# Side-chain swaps in an antibody Fv against a transcobalamin-like domain

The target was a transcobalamin-like C-terminal domain-containing protein from Candidatus Zambryskibacteria.

Target sequence: MKYYRIGLLVLVALGLFIYTNRTIPIEKNINQEVVQAGATSLTIENLYTGKTVLISENETVLEMLEKLDLEDPQVRLSTKEYSGLGVLVESINGKKNGTDSKYWQYKVNDIMPQIGADKYKLKNGDRVEWYFDQSLF

Starting Fv, numbered sequentially along each chain: VH: EVQLVESGGGLVQPGGSLRLSCAASGFFLSGPIVHWVRQAPGKGLEWVGAIDTGTGKTNYADSVKGRFTISADTSKNTAYLQMNSLRAEDTAVYYCARSSFVIGGGLMVYWGQGTLVTVSS VL: DIQMTQSPSSLSASVGDRVTITCRASQVIRDTLAWYQQKPGKAPKLLIYAASYLFSGVPSRFSGSGSGTDFTLTISSLQPEDFATYYCQQYYSVPYTFGQGTKVEIK

Predicted structure:
Amino acid sequence: MKYYRIGLLVLVALGLFIYTNRTIPIEKNINQEVVQAGATSLTIENLYTGKTVLISENETVLEMLEKLDLEDPQVRLSTKEYSGLGVLVESINGKKNGTDSKYWQYKVNDIMPQIGADKYKLKNGDRVEWYFDQSLF
Amino acid sequence: EVQLVESGGGLVQPGGSLRLSCAASGFFLSGPIVHWVRQAPGKGLEWVGAIDTGTGKTNYADSVKGRFTISADTSKNTAYLQMNSLRAEDTAVYYCARSSFVIGGGLMVYWGQGTLVTVSS
Amino acid sequence: DIQMTQSPSSLSASVGDRVTITCRASQVIRDTLAWYQQKPGKAPKLLIYAASYLFSGVPSRFSGSGSGTDFTLTISSLQPEDFATYYCQQYYSVPYTFGQGTKVEIK
């Protein structure tokens, strides 16, 4: 008899826990990925200066470029995947890595991330700058 | 598949010279930093120096500065370590390693198998 | 020059154990910290970059944490193939420097 009443209380508590948590995390994440709008400021050397770009939740720096590439023929994005490291941006606007010993690099909020653009998740208010320069050494 | 192969190691007397080669195959699209790293028998890793193959800029550890020279021939996809005025403490396995521009130039992503340099009378 | 100090210098552990290795930089290096695994007679292999990012093909039992000066490599459940020497490396500025290594041995 004791175990039956304890078992019932556990089932009721579990049911309430599942009910109260069943929709908020999942639907919120799904809805925010599909409909979430945030804004970034994007600068690309010789192409954009402080362009406002609307972003989805968890959108990466690379996904933002890919989206713009579909919309603006001047972007002319080219990428290459490096196994284990992620995706390298090879060219933007007809400038290809290696030209004059310069390479595409990016900063977010004035800091050069130590991860590929395909891994950097944007937040509302981020300032993204793409520039074509020699590697820092 | 990226491969780096060092060569040119061997036995040399103190005060002698040796040139190591690091040949790369299987890629390349960026102008990454090529590093030389050595490991004395039973010891840890020591960075020797590096070259930016795009600009030709070099940097060296103080322990080898003035004695070692790093160069690259991009047409042969090969970097070199010229070692002069060799000393017993230069005895080590020498590795070449390459960075990638996806991540900073000081990160050593691809490593060769190493070549042994023994400096002994 | 930035000095990297690893702790412990060696440890003995059994298969299945949780292993933690620490690395301290003599000055702030933000997240420019890598971890390498080296087995006897072999070249080092990259495990972790940017302090916490797993290199492709590295098992998920490996993880890295830390920022600034204090960093940790964790192996959540040690496997037979994980017995090796582990090195941290800063790539914040030249000269690039390694910790002295941590040898992980079978108990």
């Amino acid at each position: 008899m004791k175990y039956y009443r304890i078992g019932l209380l556990v089932l009721v508590a579990l049911g309430l826990f599942i009910y109260t948590n069943r929709t908020i995390p999942i639907e919120k994440n799904i809805n925010q990925e599909v409909v979430q709008a945030g804004a970034t400021s994007l600068t690309i050397e010789n192409l954009y200066t402080g362009k406002t770009v609307l972003i989805s939740e968890n959108e990466t720096v690379l996904e933002m470029l890919e989206k713009l590439d579909l919309e603006d023929p001047q972007v002319r994005l080219s990428t290459k995947e490096y196994s284990g490291l992620g995706v390298l941006v090879e060219s933007i606007n007809g400038k290809k890595n290696g030209t004059d010993s310069k390479y595409w690099q990016y900063k977010v909020n004035d800091i050069m991330p130590q991860i590929g653009a395909d891994k950097y998740k944007l937040k509302n208010g981020d300032r993204v700058e793409w520039y074509f320069d020699q590697s820092l050494f | 598949e990226v491969q780096l192969v060092e060569s040119g190691g061997g036995l040399v007397q103190p005060g002698g010279s040796l040139r190591l080669s690091c040949a790369a195959s299987g890629f390349f699209l960026s102008g990454p930093i090529v590093h030389w790293v050595r490991q004395a028998p039973g010891k840890g890793l020591e960075w020797v120096g590096a070259i930016d193959t795009g600009t030709g800029k070099t940097n060296y550890a103080d322990s080898v500065k003035g004695r070692f020279t790093i160069s690259a021939d991009t047409s042969k996809n090969t970097a070199y370590l010229q070692m002069n005025s060799l000393r017993a403490e230069d005895t080590a396995v020498y590795y070449c390693a390459r960075s990638s521009f996806v991540i900073g130039g000081g990160l050593m992503v691809y490593w060769g198998q190493g070549t042994l340099v023994t400096v002994s009378s | 020059d930035i000095q990297m100090t690893q702790s412990p210098s060696s440890l003995s552990a059994s298969v299945g154990d949780r292993v933690t290795i620490t690395c301290r930089a003599s000055q702030v290096i933000r997240d420019t910290l890598a971890w390498y695994q080296q087995k006897p007679g072999k070249a080092p292999k990259l495990l972790i970059y940017a302090a916490s990012y797993l290199f492709s093909g590295v098992p998920s039992r490996f993880s890295g944490s830390g920022s600034g000066t204090d960093f940790t490599l964790t192996i959540s459940s040690l496997q037979p193939e994980d017995f090796a020497t582990y090195y941290c490396q800063q790539y914040y500025s030249v000269p690039y420097t390694f910790g002295q290594g941590t040898k992980v041995e079978i108990k």

All structures and effects described here are a model's predictions, plausible but never measured.

## VL Tyr49→Ser

Predicted affinity for the VL Tyr49→Ser mutant went down. This framework tyrosine had grazed target Gly84, Leu85, Gln114, Ile115 and Lys119, and with serine the model found no reliable docking. The ring probably filled space that a short side chain could not. The starting Fv remained the incumbent.

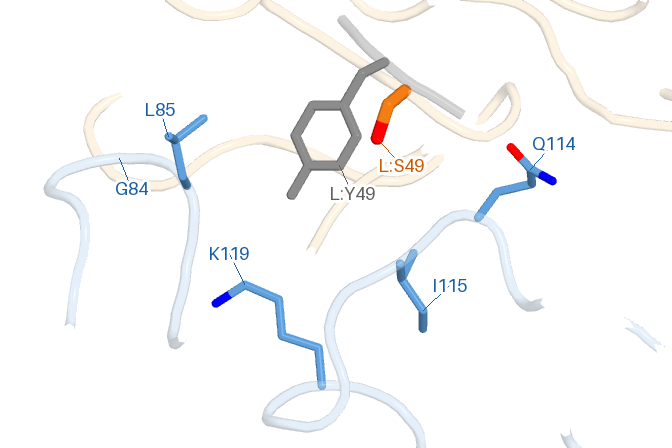
VL Tyr49→Ser near target Leu85, Gln114 and Ile115, with the old side chain gray, the new one orange and target residues blue. Each close-up shows one of several predicted models, with close polar atoms joined by dashes; the description keeps to bonds found in a majority of the models.

## VH Ile103→Thr/VL Ser56→Ala

The VH Ile103→Thr/VL Ser56→Ala mutant was predicted to bind more strongly than the incumbent, and replaced it. Locally, little changed: VH Thr103 still skimmed target Leu85 and Gln114, and VL Ala56 still rested on target Gly84. Elsewhere, VH Val102 reached target Gly86, and VL Tyr49 gained a hydrogen bond to the target's Leu85 backbone. The Fv may have seated better, though neither swap could be credited alone.

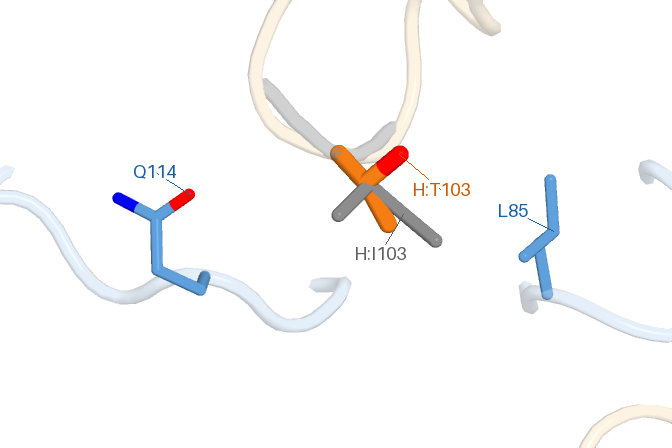
VH Ile103→Thr beside target Leu85 and Gln114.

## VH Ser30→Asp/VL Ala56→Ser

VH Ser30→Asp/VL Ala56→Ser was a probable large impairment and was dropped. VH Ser30 had only brushed target Tyr103, while VL Ala56 lay against target Gly84. The mutant could not be placed with confidence, and such modest contacts did not explain why.

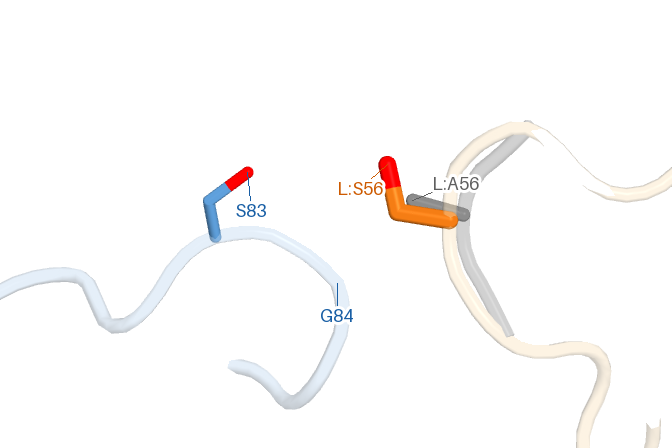
VL Ala56→Ser beside target Ser83 and Gly84.

## VH Asn59→Ile/Val102→Phe

When VH Asn59→Ile/Val102→Phe was introduced, predicted binding declined, so the incumbent stayed. VH Ile59 packed on target Phe137, as asparagine had. VH Phe102 kept valine's contacts with target Tyr82, Leu85, Gly86 and Leu88 and added Val87. However, VH Lys57 lost its hydrogen bond to the target's Phe137 backbone, a cost the extra greasy surface may not have repaid.

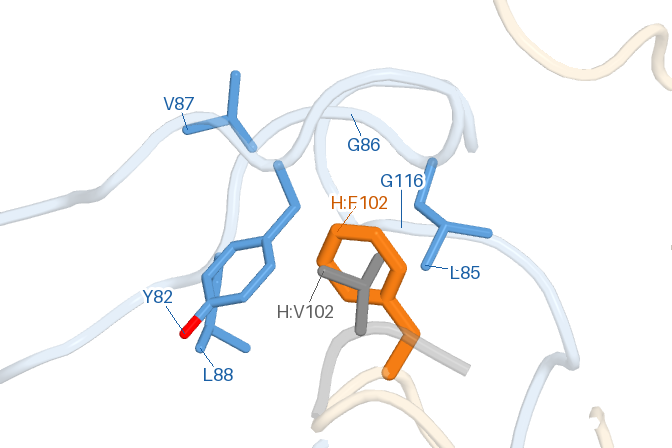
VH Val102→Phe among target Tyr82, Leu85, Val87 and Leu88.

## VH Val102→Lys/Gly104→Ser/VL Tyr53→Gln

Following VH Val102→Lys/Gly104→Ser/VL Tyr53→Gln, the Fv was expected to bind far less tightly, and the mutant was discarded. No trustworthy complex emerged. Lysine put a charge where VH Val102 had met the target's hydrophobic Leu85 and Leu88, and glutamine removed the VL ring lying on target Ile115 and Lys119. Serine may also have constrained CDR-H3 near target Gln114. Any of these could have contributed.

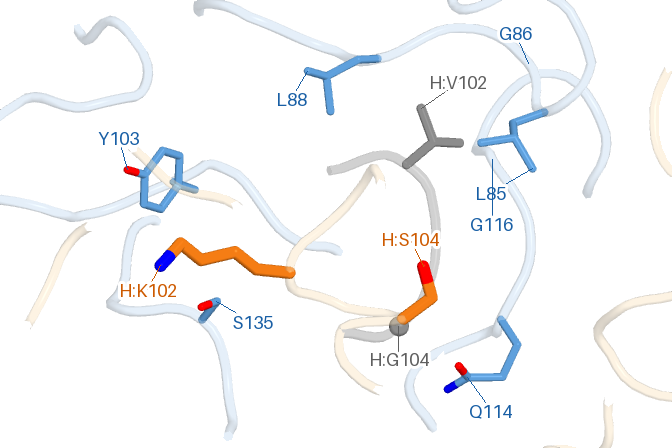
VH Val102→Lys/Gly104→Ser laid onto the earlier pose, near target Leu85, Leu88 and Gln114.

## VH Phe101→Ile

Predicted affinity for VH Phe101→Ile stayed about the same, and the incumbent was retained. Isoleucine packed on target Leu88 and Tyr103 just as phenylalanine had, suggesting that the site did not require an aromatic ring. VH Phe27 picked up target Lys80, while VH Val102 let go of target Gly86.

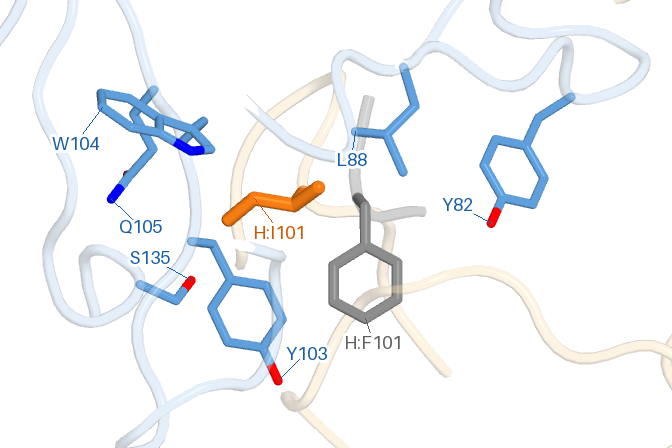
VH Phe101→Ile near target Leu88 and Tyr103.

## VH Asp52→Glu/VL Phe55→Ile

The VH Asp52→Glu/VL Phe55→Ile mutant bound more weakly in the model and was set aside. The longer VH Glu52 touched target Ser135 and Phe137 but lacked aspartate's hydrogen bond to Ser135. VL Ile55 kept target Leu85 but lost Gly84, and VL Tyr49 lost both its packing and its hydrogen bond at Leu85. Both swaps looked conservative, yet two separate patches loosened.

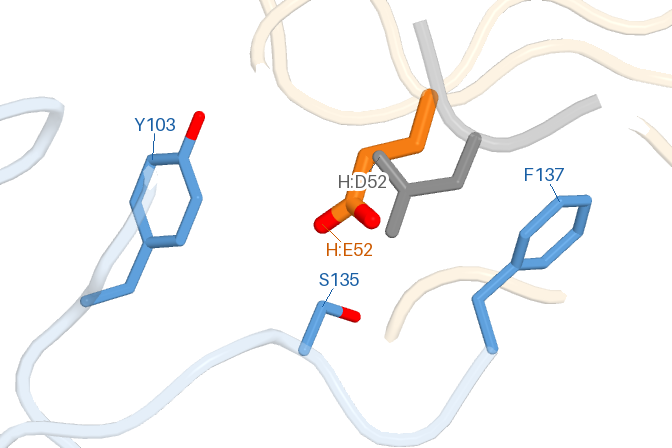
VH Asp52→Glu beside target Ser135 and Phe137.

## VL Tyr49→Ser

On this incumbent, VL Tyr49→Ser was a probable severe impairment and was not kept. The tyrosine now packed on target Leu85 and hydrogen-bonded to its backbone, and without it the docking again became uncertain. Serine has a hydroxyl too, but presumably lacked the reach. The steeper penalty fitted the tyrosine's larger role in this background.

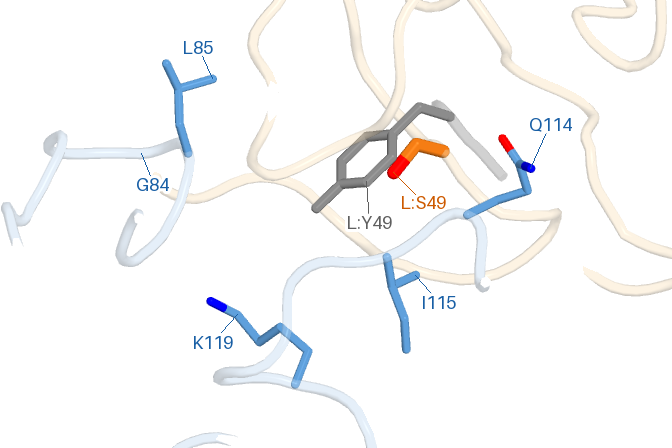
VL Tyr49→Ser near target Gly84, Leu85 and Ile115.

## VH Leu29→Ser/Ser30→Asp/VL Ala56→Ser

With VH Leu29→Ser/Ser30→Asp/VL Ala56→Ser introduced, predicted binding improved, giving a new incumbent. Neither VH Ser29 nor VH Asp30 held a steady target contact, and VL Ser56 sat on target Gly84 as alanine had. The latter two swaps had fared very badly on the same background, so VH Leu29→Ser made the difference in this combination. It may have let CDR-H1 rearrange, but the contacts offered no explanation.

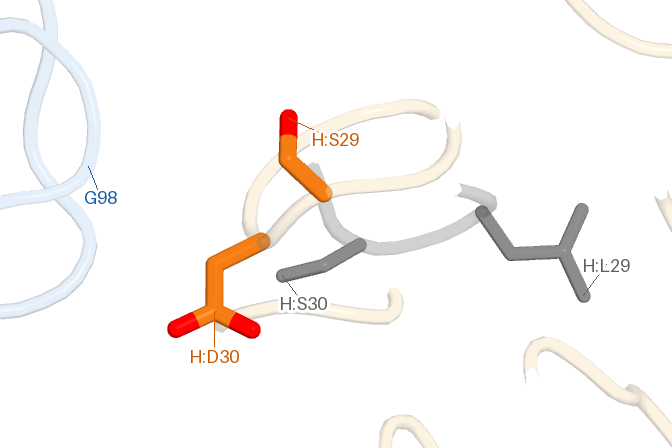
VH Leu29→Ser/Ser30→Asp, with target Gly98.

## VH Thr58→Gln/VL Ser56→Tyr

After VH Thr58→Gln/VL Ser56→Tyr, the Fv was predicted to bind much less tightly, and the incumbent stood. VH Gln58, like threonine, scarcely reached target Phe137. VL Tyr56 kept target Gly84 and added Ser83. A bulky ring may have been awkward against this loop, but the contacts did not account for so large a loss.

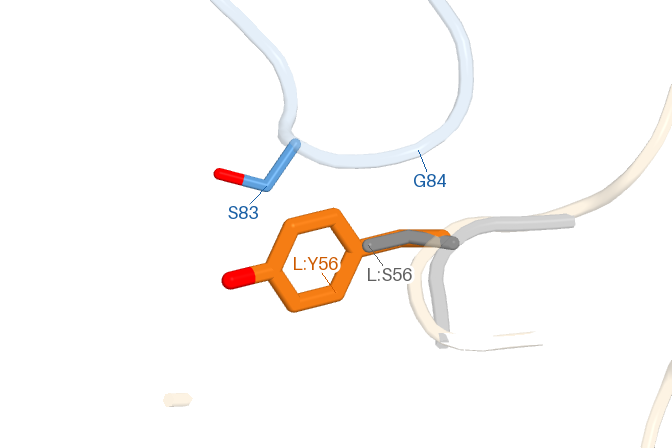
VL Ser56→Tyr beside target Ser83 and Gly84.

## VH Thr53→Pro/VL Thr32→Val

Computed affinity for VH Thr53→Pro/VL Thr32→Val went up, and both swaps were carried forward. VH position 53 made no lasting target contact before or after, though proline may have stiffened CDR-H2. VL Val32, a nonpolar match for threonine's shape, stayed on target Gln114. Nearby, VL Arg30 began packing on target Ile111 and hydrogen-bonding to the Met112 backbone. These gains perhaps outweighed the loss of the bond between VH Asp52 and target Ser135.

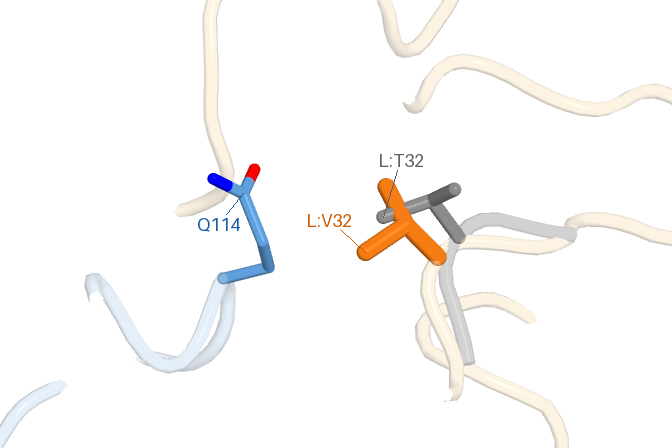
VL Thr32→Val against target Gln114.

## VH Ile51→Val/Thr58→Val/Val102→Gly

The VH Ile51→Val/Thr58→Val/Val102→Gly mutant was predicted to bind far more weakly and was rejected. It had no dependable binding geometry. VH Ile51 and Thr58 had been only marginally in touch with target Phe137, whereas VH Val102 had nestled among target Tyr82, Leu85, Gly86 and Leu88. Stripping that side chain was the likeliest cause, though it was not tested alone.

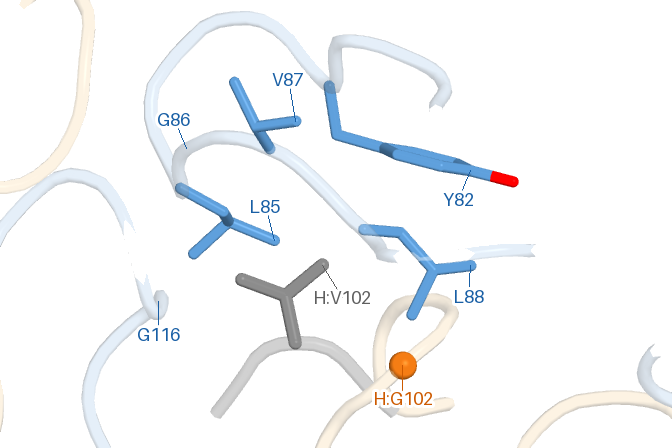
VH Val102→Gly laid onto the earlier pose, near target Tyr82, Leu85 and Leu88.

## VH Phe101→Ile

This time VH Phe101→Ile was a probable improvement, and it joined the incumbent. Isoleucine kept target Leu88 and Tyr103 and also reached Gln105 and Ser135, although VH Val102 again lost target Gly86. The same swap had been neutral earlier, so the intervening changes had apparently positioned the loop to make better use of a branched side chain.

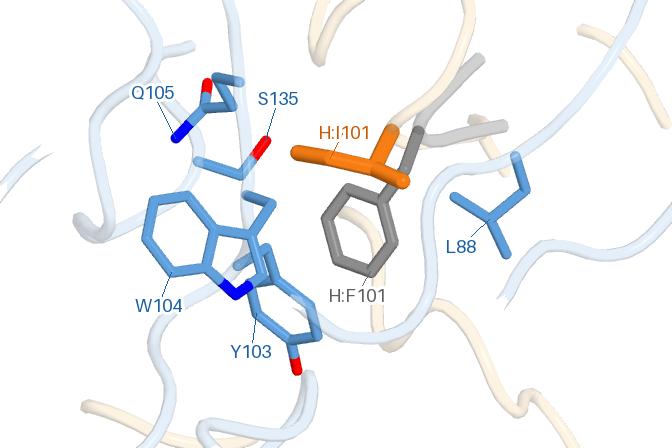
VH Phe101→Ile among target Leu88, Tyr103, Gln105 and Ser135.

## VH Thr58→Tyr/Gly104→Tyr/VL Tyr53→Glu

When VH Thr58→Tyr/Gly104→Tyr/VL Tyr53→Glu was introduced, modelled binding fell sharply, leaving the incumbent in place. VH Tyr58 remained peripheral. VH Tyr104 gained packing on target Met112, Gln114 and Leu136, while VH Thr103 and VL Ala50 also settled on Gln114. But VH Val102 and Thr103 both left target Leu85, suggesting a displaced CDR-H3, and VH Asn59 lost a hydrogen bond to the target's Phe137 backbone. VL Glu53 kept target Ile115 but lost Lys119, despite their opposite charges.

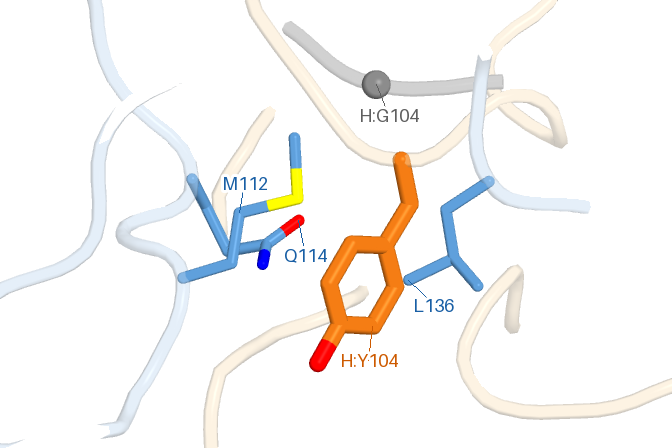
VH Gly104→Tyr near target Met112, Gln114 and Leu136.

## VH Asp30→Phe/Ile51→Arg/VL Tyr53→Phe

Following VH Asp30→Phe/Ile51→Arg/VL Tyr53→Phe, the Fv was expected to bind far less tightly, and the swaps were not adopted. VH Asp30 had by now come to pack on target Tyr82 and Leu88, whereas phenylalanine found no stable partner. VH Arg51 hardly met target Phe137, and may have disturbed a position that usually faces the domain's core. VL Phe53 preserved the contacts with target Ile115 and Lys119. Elsewhere, VH Asn59 lost its bond to target Phe137, and VH Ile101 lost target Gln105 and Ser135.

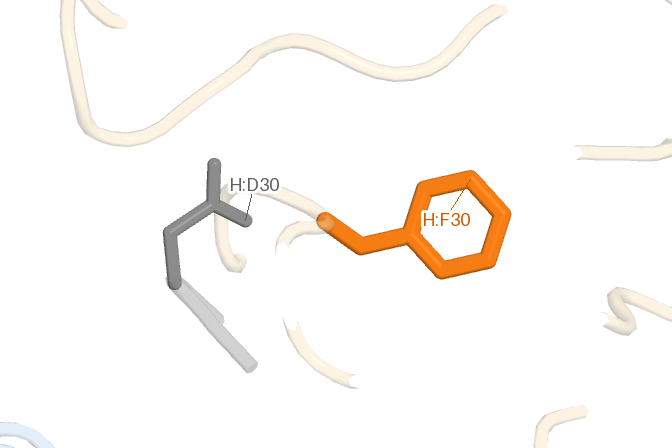
VH Asp30→Phe with the old binder laid onto the new pose, where no target residue is close enough to draw.

## The resulting Fv and what the predictions favored

The best design carried VH Leu29→Ser/Ser30→Asp/Thr53→Pro/Phe101→Ile/Ile103→Thr and VL Thr32→Val, with VL position 56 back at serine. It had a confidently modelled interface and was predicted to bind far better than the starting Fv.

Its sequence: VH: EVQLVESGGGLVQPGGSLRLSCAASGFFSDGPIVHWVRQAPGKGLEWVGAIDPGTGKTNYADSVKGRFTISADTSKNTAYLQMNSLRAEDTAVYYCARSSIVTGGGLMVYWGQGTLVTVSS VL: DIQMTQSPSSLSASVGDRVTITCRASQVIRDVLAWYQQKPGKAPKLLIYAASYLFSGVPSRFSGSGSGTDFTLTISSLQPEDFATYYCQQYYSVPYTFGQGTKVEIK

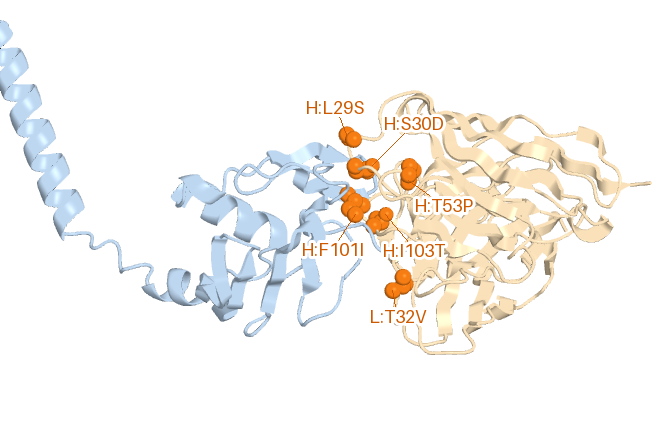
The whole final complex, with the target pale blue, the binder pale orange and side chains that differ from the start as orange spheres.

The predictions favored compact, branched hydrophobic residues at VH 101 and 102, against the target patch formed by Leu85, Leu88 and Tyr103. They also favored rings at VL Tyr49, Phe55 and Tyr53, covering target Gly84, Leu85, Ile115 and Lys119. The evidence was clearest for VL Tyr49, which was swapped alone.

Target Phe137 was a second anchor, surrounded by VH Ile33, Ala50, Asp52, Lys57 and Asn59 and VL Tyr96. The target's backbone supplied hydrogen bonds to VH Asn59 at Phe137, VH Gly105 at Leu136 and VL Arg30 at Met112. Small residues suited VL 32 against target Gln114 and VL 56 against target Gly84.

The model disfavored shrinking VL Tyr49 and, always in combination with other swaps, replacing VH Val102, Gly104, Ile51 or Thr58. Added bulk did not pay in those combinations even when it made new contacts, so the predictions favored preserving the grip on target Leu85 and Phe137 over enlarging the interface.